Fitting a helical minibinder to Mini-ribonuclease 3

This site asks a binder to cover exposed hydrophobic side chains while accommodating the charged groups between them, which are costly to strip of water without supplying a partner. The target is Mini-ribonuclease 3 from the Terrabacteria group, and the binder is a 94-residue minibinder. All structures and binding effects here are computed, and would take experiments to confirm.

Target sequence: MIDPHRLSGADLAFIGDAYYELKIRHYLLSKGITNLQKLHDYSVKYVSRTAQHFIINKIFDDLNPEEIRIFKRGRNYQYKTKTDDYINASGFEAVIGYLYLQENFERLDSIISKAIMIIEGNNNE

Starting binder: FEELARRMERVFRRIDRADPDPEGREALRDYADDDFRRLGRLWDFVERLGEEDGGPDTRPLRDRVEQLMRELIEAAEEMLAELEREKRERERRQ

The predicted pose of the binder on its target:
């Protein structure tokens, strides 16, 4: 099992970015093949920096102490020209990458499912 | 991974030969190509982690990438079947 403490927050966010977007795009594909023209537009609603920032603010209290530490490592906090959306999205992605590298796929998929529900529920509130 | 990559290349060739519905074909190719590139990046990263002497067993991580690749290939094949069905319907109307 990989020790994620040997990886930078950027490495964790790199993994998380790739994994999260794949899962979202595969989710959208499973909902309806006939919406190919809209798949890109729909994915942005879930994977944009703004969306990820919104998601992490809603699930933060559900994170355990280790996930919170990883979130803080993943924030690109030192870049003064970056927005809060970018910084917090990077933290969210780092948590995803951490859970993947820990092989905690049940927690990983649970977090991604919560993210989907939050985005879709936001339209109904 | 190499075997699944060859399967995806065959799917790309089929997409290129599909009926000239440019919006459907282009969207399918763009979607599959984007995901294939992401899978490749993830695979390369995980493979490098497993190259260290005494390093961790990365087989579960690699298996997860291959599962995602199979899902992408299956989805692309389903979309191709839909494009071929649309072609047959157009030919019947002519």
């Amino acid at each position: 099992m990989i020790d994620p403490h040997r990886l930078s927050g950027a490495d964790l966010a790199f993994i998380g970015d790739a994994y999260y977007e794949l899962k979202i795009r595969h989710y959208l594909l499973s909902k309806g093949i006939t919406n190919l023209q809209k798949l890109h537009d729909y994915s942005v609603k879930y994977v944009s920096r703004t969306a990820q920032h919104f998601i992490i603010n809603k699930i933060f209290d559900d994170l355990n102490p280790e996930e919170i530490r990883i979130f803080k490592r993943g924030r690109n906090y030192q870049y003064k020209t970056k927005t809060d959306d970018y910084i917090n999205a990077s933290g969210f992605e780092a948590v995803i990458g951490y859970l993947y590298l820990q092989e905690n796929f049940e927690r990983l998929d649970s977090i991604i499912s919560k993210a989907i529900m939050i985005i879709e529920g936001n339209n109904n509130e | 991974f190499e075997e699944l990559a060859r399967r995806m290349e065959r799917v790309f060739r089929r997409i290129d030969r599909a009926d000239p519905d440019p919006e459907g074909r282009e969207a399918l190719r763009d979607y599959a190509d984007d995901d294939f590139r992401r899978l490749g990046r993830l695979w390369d990263f995980v493979e490098r982690l497993g190259e260290e002497d005494g390093g961790p067993d990365t087989r579960p991580l690699r298996d997860r990438v291959e599962q995602l690749m199979r899902e992408l290939i299956e989805a692309a094949e389903e979309m191709l079947a839909e494009l071929e069905r649309e072609k047959r319907e157009r030919e019947r109307r002519q």

The binder meets the target mainly through its second and third helices. Each variant edits the running best, initially the starting binder, and is compared with it.

We begin with Glu23→Ala/Tyr31→Glu/Glu78→Lys. In helix 2, Tyr31 lies against target Arg25, Leu29 and Leu39 and hydrogen bonds with that arginine, while Glu23 grazes target Gln37. Glu78, in helix 3, has no lasting partner. The modelled interaction gets far weaker, and no reliable bound arrangement emerges. Trading an aromatic ring for a carboxylate beside leucines is the likeliest cause, though it is not isolated.

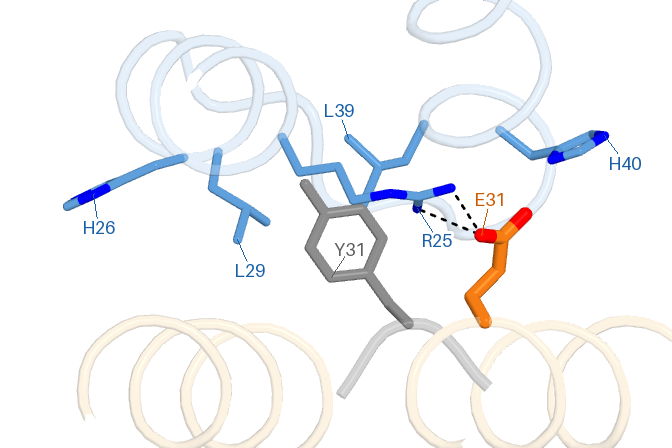
Binder Tyr31→Glu, with the old side chain gray, the new one orange, and target Arg25, Leu29, Leu39 and their neighbours blue. Here and below, any dashes link polar atoms that lie close in one sampled model; some don't hold up in repeat predictions, and the text doesn't count them.

Leu72→Val/Glu78→Lys changes helix 3, where Leu72 only brushes target His26 and Glu78 is unengaged. The predicted effect is neutral, and neither edit is kept. The valine skims target His26 and Leu29 and the lysine finds no partner, suggesting that little rests on either position in this pose.

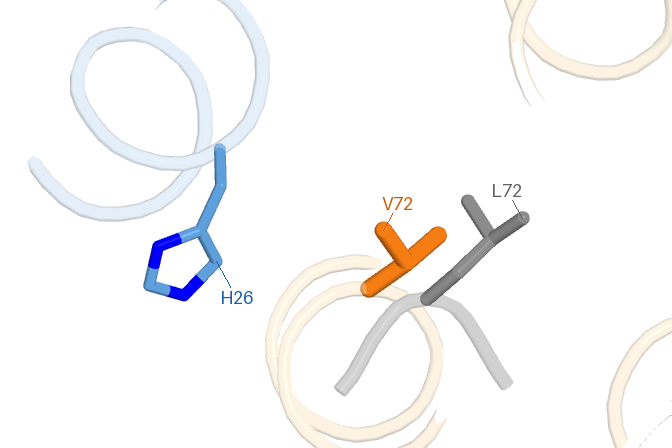
Binder Leu72→Val beside target His26.

Leu39→Glu/Leu42→Phe/Ala75→Leu replaces residues that rest on target Leu22, Ile15 and Leu29, respectively. The predicted effect is strongly negative, leaving the binder's placement uncertain. A charge on a hydrophobic patch could be responsible, as could extra bulk at the other positions.

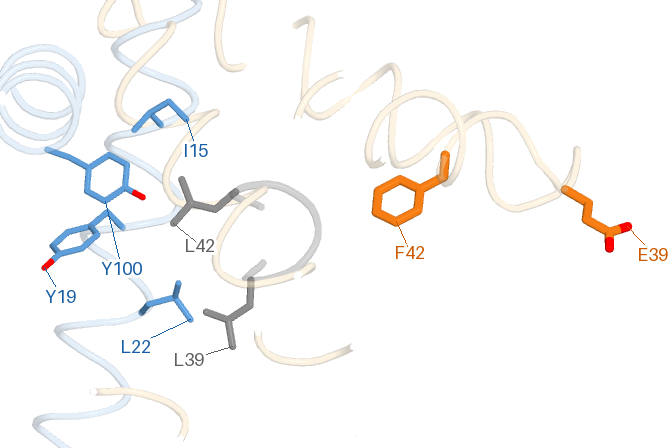
Binder Leu42→Phe and Leu39→Glu, overlaid on the earlier pose, with target Ile15, Tyr19, Leu22 and Tyr100.

In Leu49→Ile/Leu68→Phe, the helix 2 leucine touches target Ile2, and the helix 3 leucine sits among target Tyr19, Lys23 and His26. The modelled interaction weakens greatly, with no dependable pose. Both replacements are hydrophobic, so I suspect shape: isoleucine branches near the backbone, and phenylalanine needs more room.

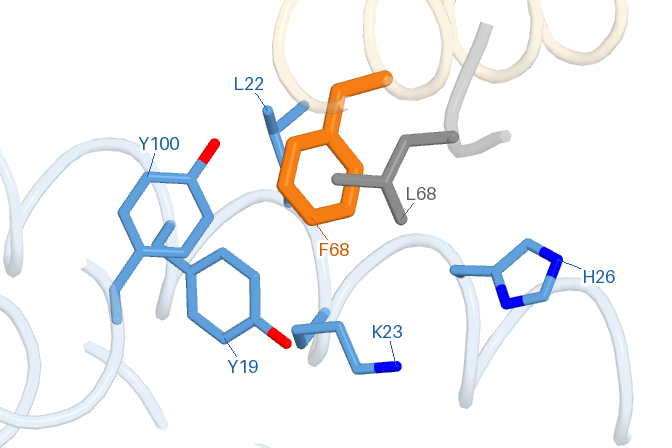
Binder Leu68→Phe among target Tyr19, Leu22, Lys23, His26 and Tyr100.

Next is Leu42→Ile/Pro56→Ile/Arg64→Trp. Leu42 covers target Ile15, and loop residue Pro56 meets target Met1 and Ile2. Arg64, in helix 3, lies against target Tyr19, Tyr100 and Phe105, hydrogen bonds to that Tyr19 and forms a salt bridge with target Asp109. A large negative effect is predicted, and the docking becomes unclear. Tryptophan cannot supply the salt bridge, which may be part of the cost.

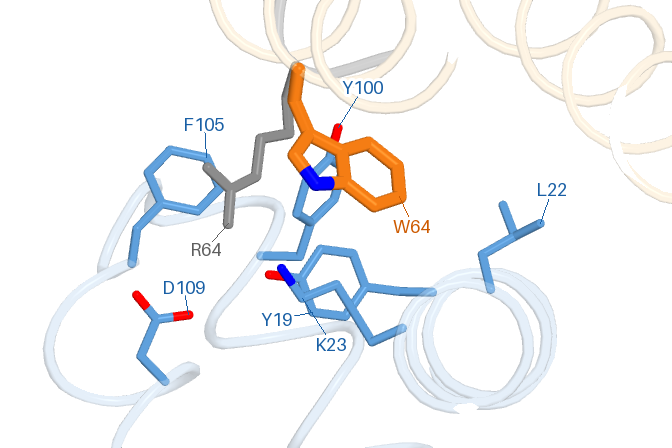
Binder Arg64→Trp with target Tyr19, Tyr100, Phe105 and Asp109.

Glu52→Trp/Pro56→Met alters an unengaged glutamate late in helix 2 and the proline against target Met1 and Ile2. The modelled interaction is much weaker, without a settled complex. Proline may help hold the loop's shape, but its loss cannot be separated from the added tryptophan.

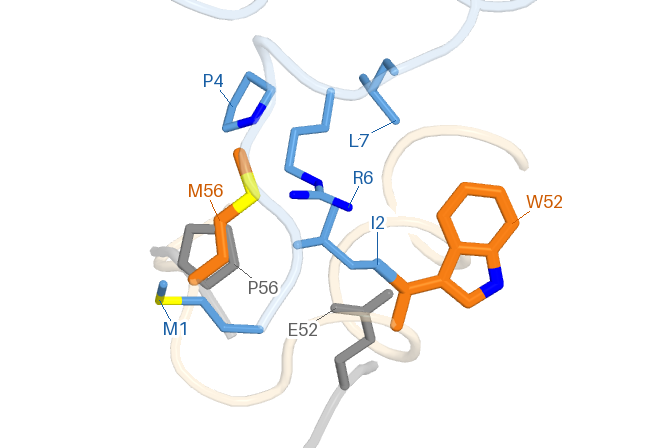
Binder Pro56→Met and Glu52→Trp near target Met1, Ile2, Pro4, Arg6 and Leu7.

Arg64→Lys/Glu71→Pro/Ala75→Gly lies wholly in helix 3. Arg64 links the target's aromatic cluster and Asp109, Glu71 skims target His26, and Ala75 meets target Leu29. The predicted effect is sharply negative, and no trustworthy pose remains. Proline and glycine both tend to destabilize helices, so the lysine need not be to blame.

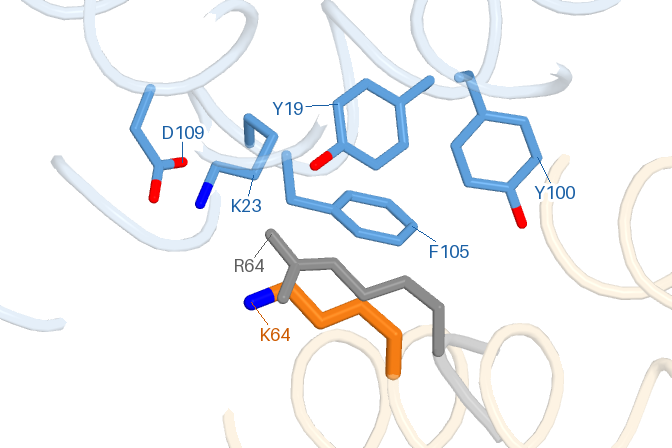
Binder Arg64→Lys with target Tyr19, Lys23, Tyr100, Phe105 and Asp109.

Phe45→Leu/Leu72→Pro replaces a helix 2 ring spanning target Asp11, Phe14 and Ile15, along with the leucine near target His26. The modelled interaction becomes far weaker and its geometry uncertain. A proline interrupting helix 3 is my main suspect, although the other edit may contribute.

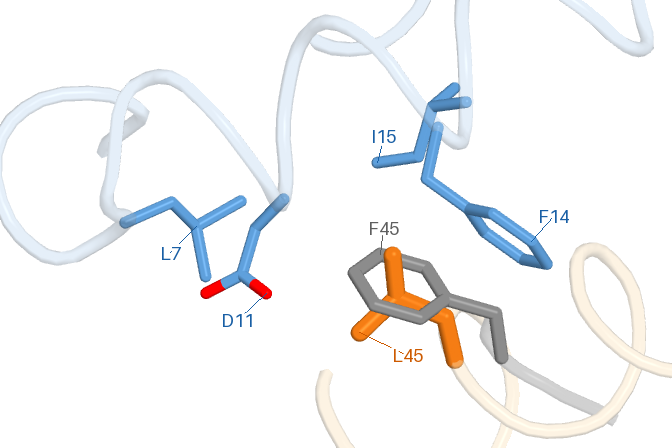
Binder Phe45→Leu beside target Leu7, Asp11, Phe14 and Ile15.

With Leu61→Asp/Ala75→Met, we change a helix 3 leucine nestled among target Ile2, Tyr100, Leu101 and Glu103, plus the alanine on target Leu29. The predicted effect is large and negative, with no credible placement. Aspartate would face both hydrophobic neighbours and a like charge, and methionine might crowd its own site.

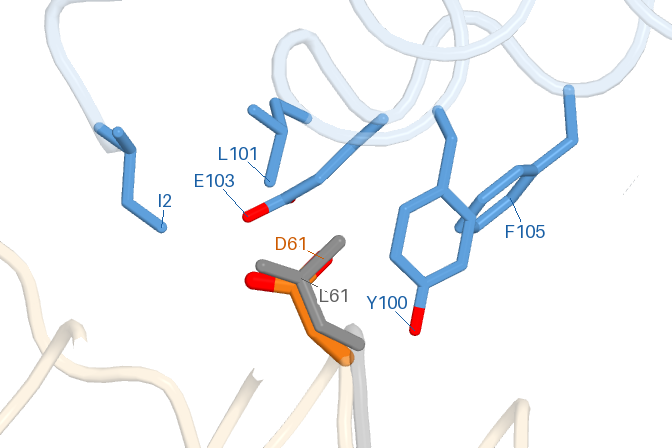
Binder Leu61→Asp, overlaid on the earlier pose, with target Ile2, Tyr100, Leu101 and Glu103.

Arg41→Val/Asp57→Leu involves two light contacts: Arg41 in helix 2 brushes target Phe14, and Asp57, at the start of helix 3, brushes target Met1 and Glu103. The modelled interaction gets much weaker, and the pose is unresolved. Such faint contacts do not explain the loss.

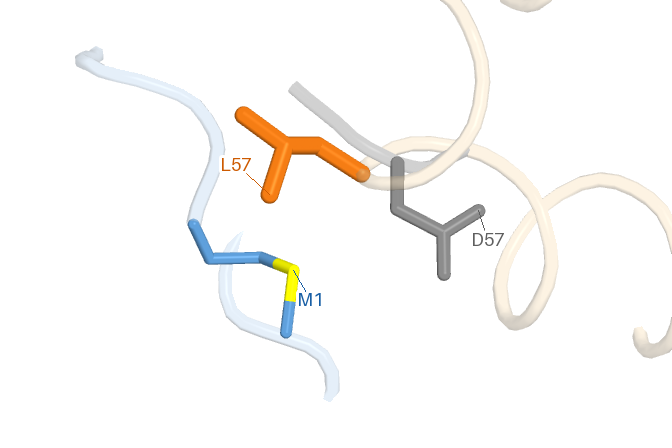
Binder Asp57→Leu near target Met1.

Arg41→Ala/Asp57→Ala revisits those residues at the edge of target Phe14, Met1 and Glu103. The modelled interaction gets stronger, and this becomes the running best. Ala41 still grazes target Phe14, while Ala57 settles against target Met1. Binder Glu23 now engages target Gln37, although binder Pro56 leaves target Met1 and Ile2, and binder Leu61 also leaves that isoleucine. Valine and leucine remove the same charges, so alanine's small size or helix preference is a likelier explanation than charge removal alone.

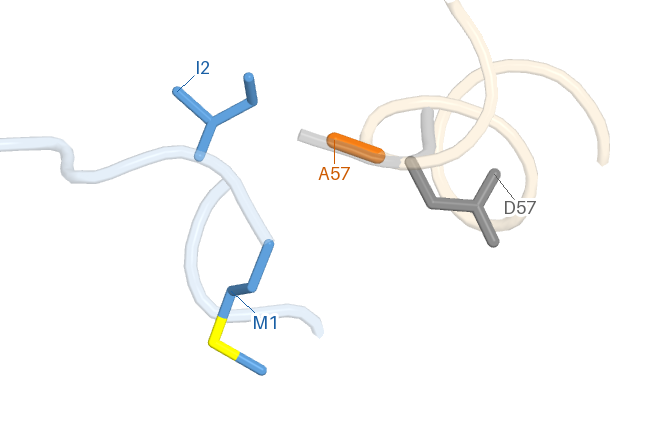
Binder Asp57→Ala near target Met1 and Ile2.

On this background comes Glu23→Thr/Leu61→Val/Arg64→Val. Glu23 hydrogen bonds to target Gln37, Leu61 lies on target Tyr100 and Leu101, and Arg64 retains its aromatic neighbours and salt bridge. The predicted effect is heavily negative, with no well-defined complex. All the replacements are shorter and β-branched, which probably costs both reach and helix stability.

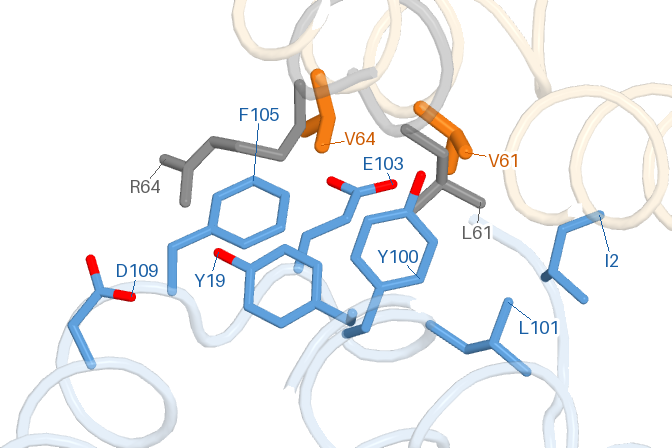
Binder Leu61→Val and Arg64→Val, overlaid on the earlier pose, with target Tyr19, Tyr100, Leu101 and Asp109.

Met8→Val/Asp53→Tyr/Arg64→Met changes a helix 1 residue with no stable target contact, a loop aspartate grazing target Ile2, and the arginine bonded to target Tyr19 and Asp109. The modelled interaction is far weaker, and the binder cannot be placed reliably. Losing the arginine's polar bonds is a plausible cause, though valine could also disturb the fold.

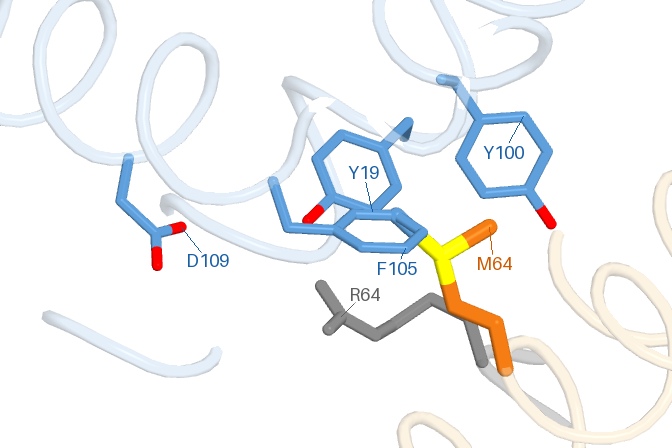
Binder Arg64→Met with target Tyr19, Tyr100, Phe105 and Asp109.

Pro20→Ile/Asp53→Tyr/Arg64→Met repeats two of those edits alongside a change at a loop proline that has no target partner. Again the predicted effect is strongly negative, but here there is a pose to inspect. Ile20 stays unengaged, and Tyr53 contacts target Ile2 and Arg6, hydrogen bonding to the latter's backbone. Met64 touches target Ile15, Tyr19 and Tyr100 without the arginine's hydrogen bond or salt bridge, and binder Glu23 releases target Gln37. The added packing apparently cannot repay the lost polar bonds.

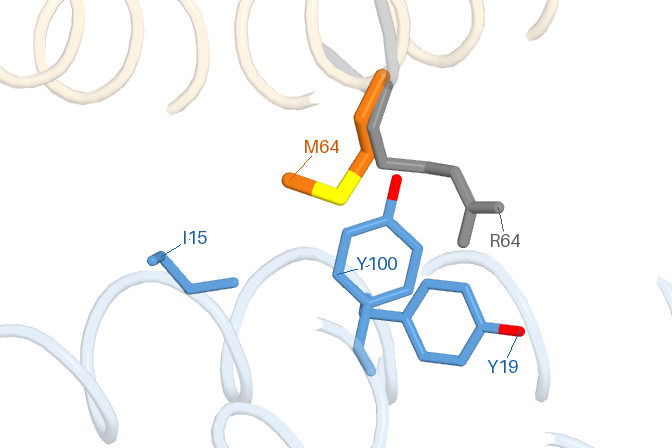
Binder Arg64→Met, with the old binder overlaid on the new pose, beside target Ile15, Tyr19 and Tyr100.

In Glu23→Leu/Asp53→Gln/Arg62→Trp, the glutamate is the one bonded to target Gln37, while Asp53 and Arg62 only skim target Ile2 and Tyr100, respectively. The modelled interaction gets weaker. Gln53 rests on target Ile2 and hydrogen bonds to the backbone of target Asp3, but neither Leu23 nor Trp62 holds a contact. The lost glutamate bond and the unpartnered hydrophobic groups may outweigh that gain.

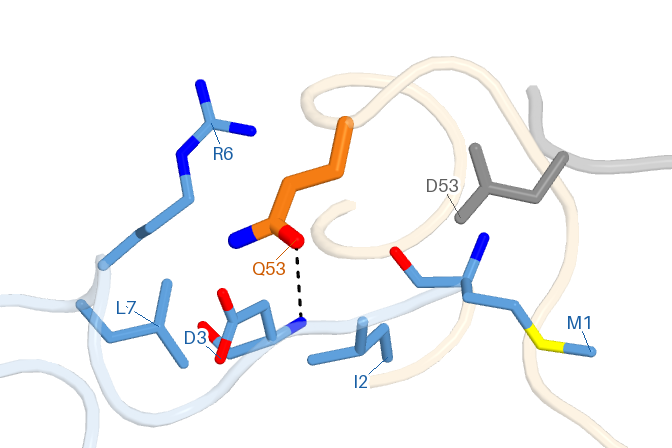
Binder Asp53→Gln, with the old binder overlaid on the new pose, near target Ile2, Asp3 and Arg6.

Leu39→Glu/Asp53→Leu/Arg64→Lys edits the leucine on target Leu22, the aspartate near target Ile2 and the arginine at the target's aromatic cluster. The predicted effect is very negative, with no convincing docking. Glutamate probably suits the leucine contact poorly, and lysine keeps arginine's charge without its flat hydrogen-bonding group.

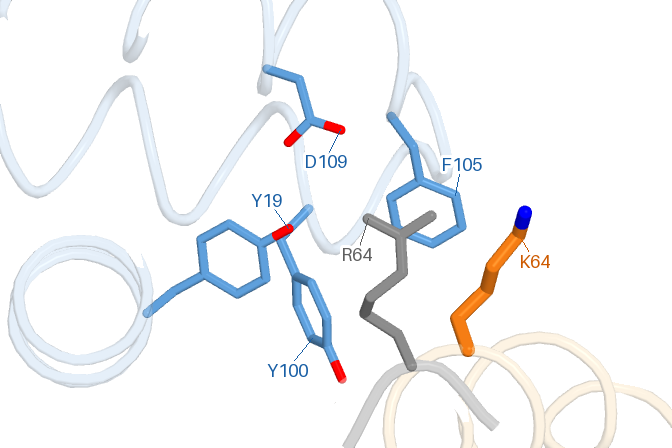
Binder Arg64→Lys, overlaid on the earlier pose, with target Tyr19, Tyr100, Phe105 and Asp109.

Ala27→Ile/Asp53→Tyr enlarges a helix 2 alanine against target Leu36 and Gln37 and the aspartate beside target Ile2. The modelled interaction is essentially unchanged, so the running best stands. Ile27 keeps only target Gln37, and Tyr53 leans on target Ile2. Binder Ala41 and Leu72 gain packing with target Phe14 and Arg25, while binder Glu23 and Ala57 lose their partners. Gains and losses seem to cancel.

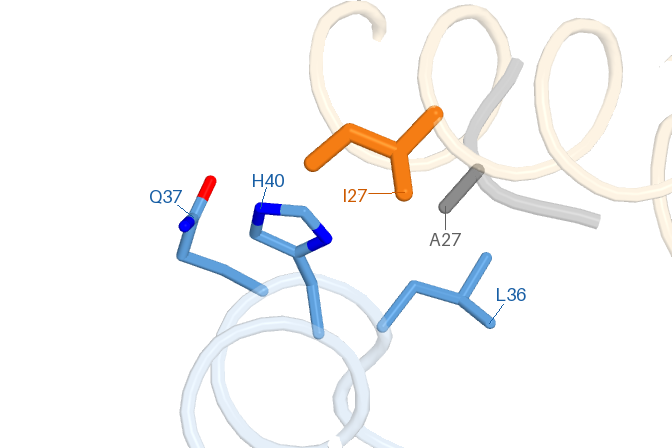
Binder Ala27→Ile beside target Leu36, Gln37 and His40.

Asp35→Phe/Phe45→Ile/Ala57→Gln replaces a helix 2 aspartate that touches target Leu22 and pairs with target Arg25, the ring over target Asp11, Phe14 and Ile15, and the alanine on target Met1. The predicted effect is strongly positive, making this the running best. The pose shifts: Ile45 contacts target Asp11 and Ile15, while Phe35 and Gln57 have no persistent partners. Binder Arg37 and Arg38 gain salt bridges to target Asp17. Binder Tyr31 moves onto target Leu36 and loses its bond to the backbone of target Arg25, and binder Glu23 leaves target Gln37. The benefit plausibly comes from this reseating, which cannot be assigned to any one edit.

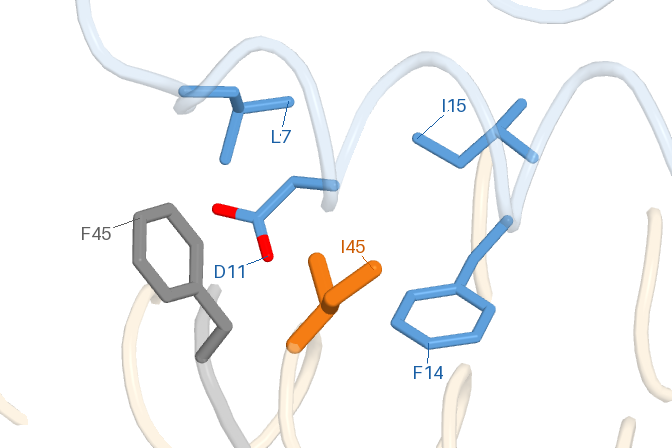
Binder Phe45→Ile, with the old binder overlaid on the new pose, beside target Leu7, Asp11, Phe14 and Ile15.

That variant is the best overall. It differs from the start by Asp35→Phe/Arg41→Ala/Phe45→Ile/Asp57→Gln, and its modelled interaction is far stronger, with a confidently predicted interface.

Final binder: FEELARRMERVFRRIDRADPDPEGREALRDYADDFFRRLGALWDIVERLGEEDGGPQTRPLRDRVEQLMRELIEAAEEMLAELEREKRERERRQ

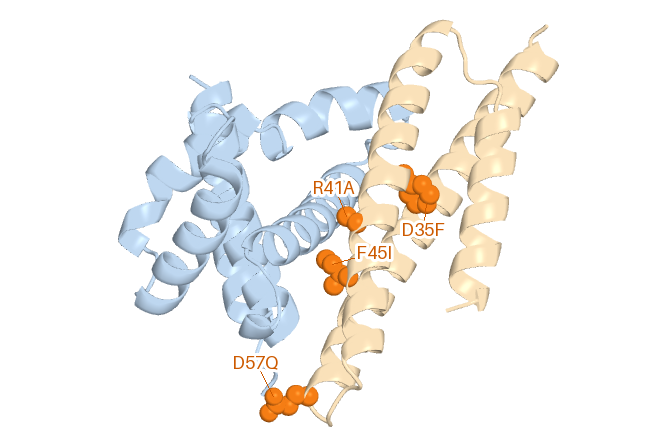
The whole final complex, with the target pale blue, the binder pale orange and the side chains that differ from the start as orange spheres.

For this target, the predictions favor two helices presenting a hydrophobic face bordered by matched charges. Aliphatic side chains carry the middle: binder Leu42, Ile45 and Leu68 cover target Ile15, binder Leu72 meets target Ala18 and Leu22, and binder Leu61 meets target Ile2 and Leu101. Binder Ala27, Leu28, Tyr31, Met79 and Leu83 gather around target Leu36, while small alanines at binder positions 41 and 75 fit against target Phe14 and Arg25.

Around that face, the favored design offers arginines to the target's acids, with binder Arg37, Arg38 and Arg48 serving target Asp17, Glu21 and Asp11. Binder Asp30 hydrogen bonds to target His40, and binder Arg64 lies on target Tyr100 and Leu101 while pairing with target Glu103. Every variant replacing that arginine is predicted to bind far more weakly, though always with other edits present. With the same caution, the predictions argue against prolines within helix 3, acids in place of binder Tyr31, Leu39 or Leu61, and aromatic bulk at binder positions 42 and 68. They appear to favor the seating of both helices together over any single added contact at the rim.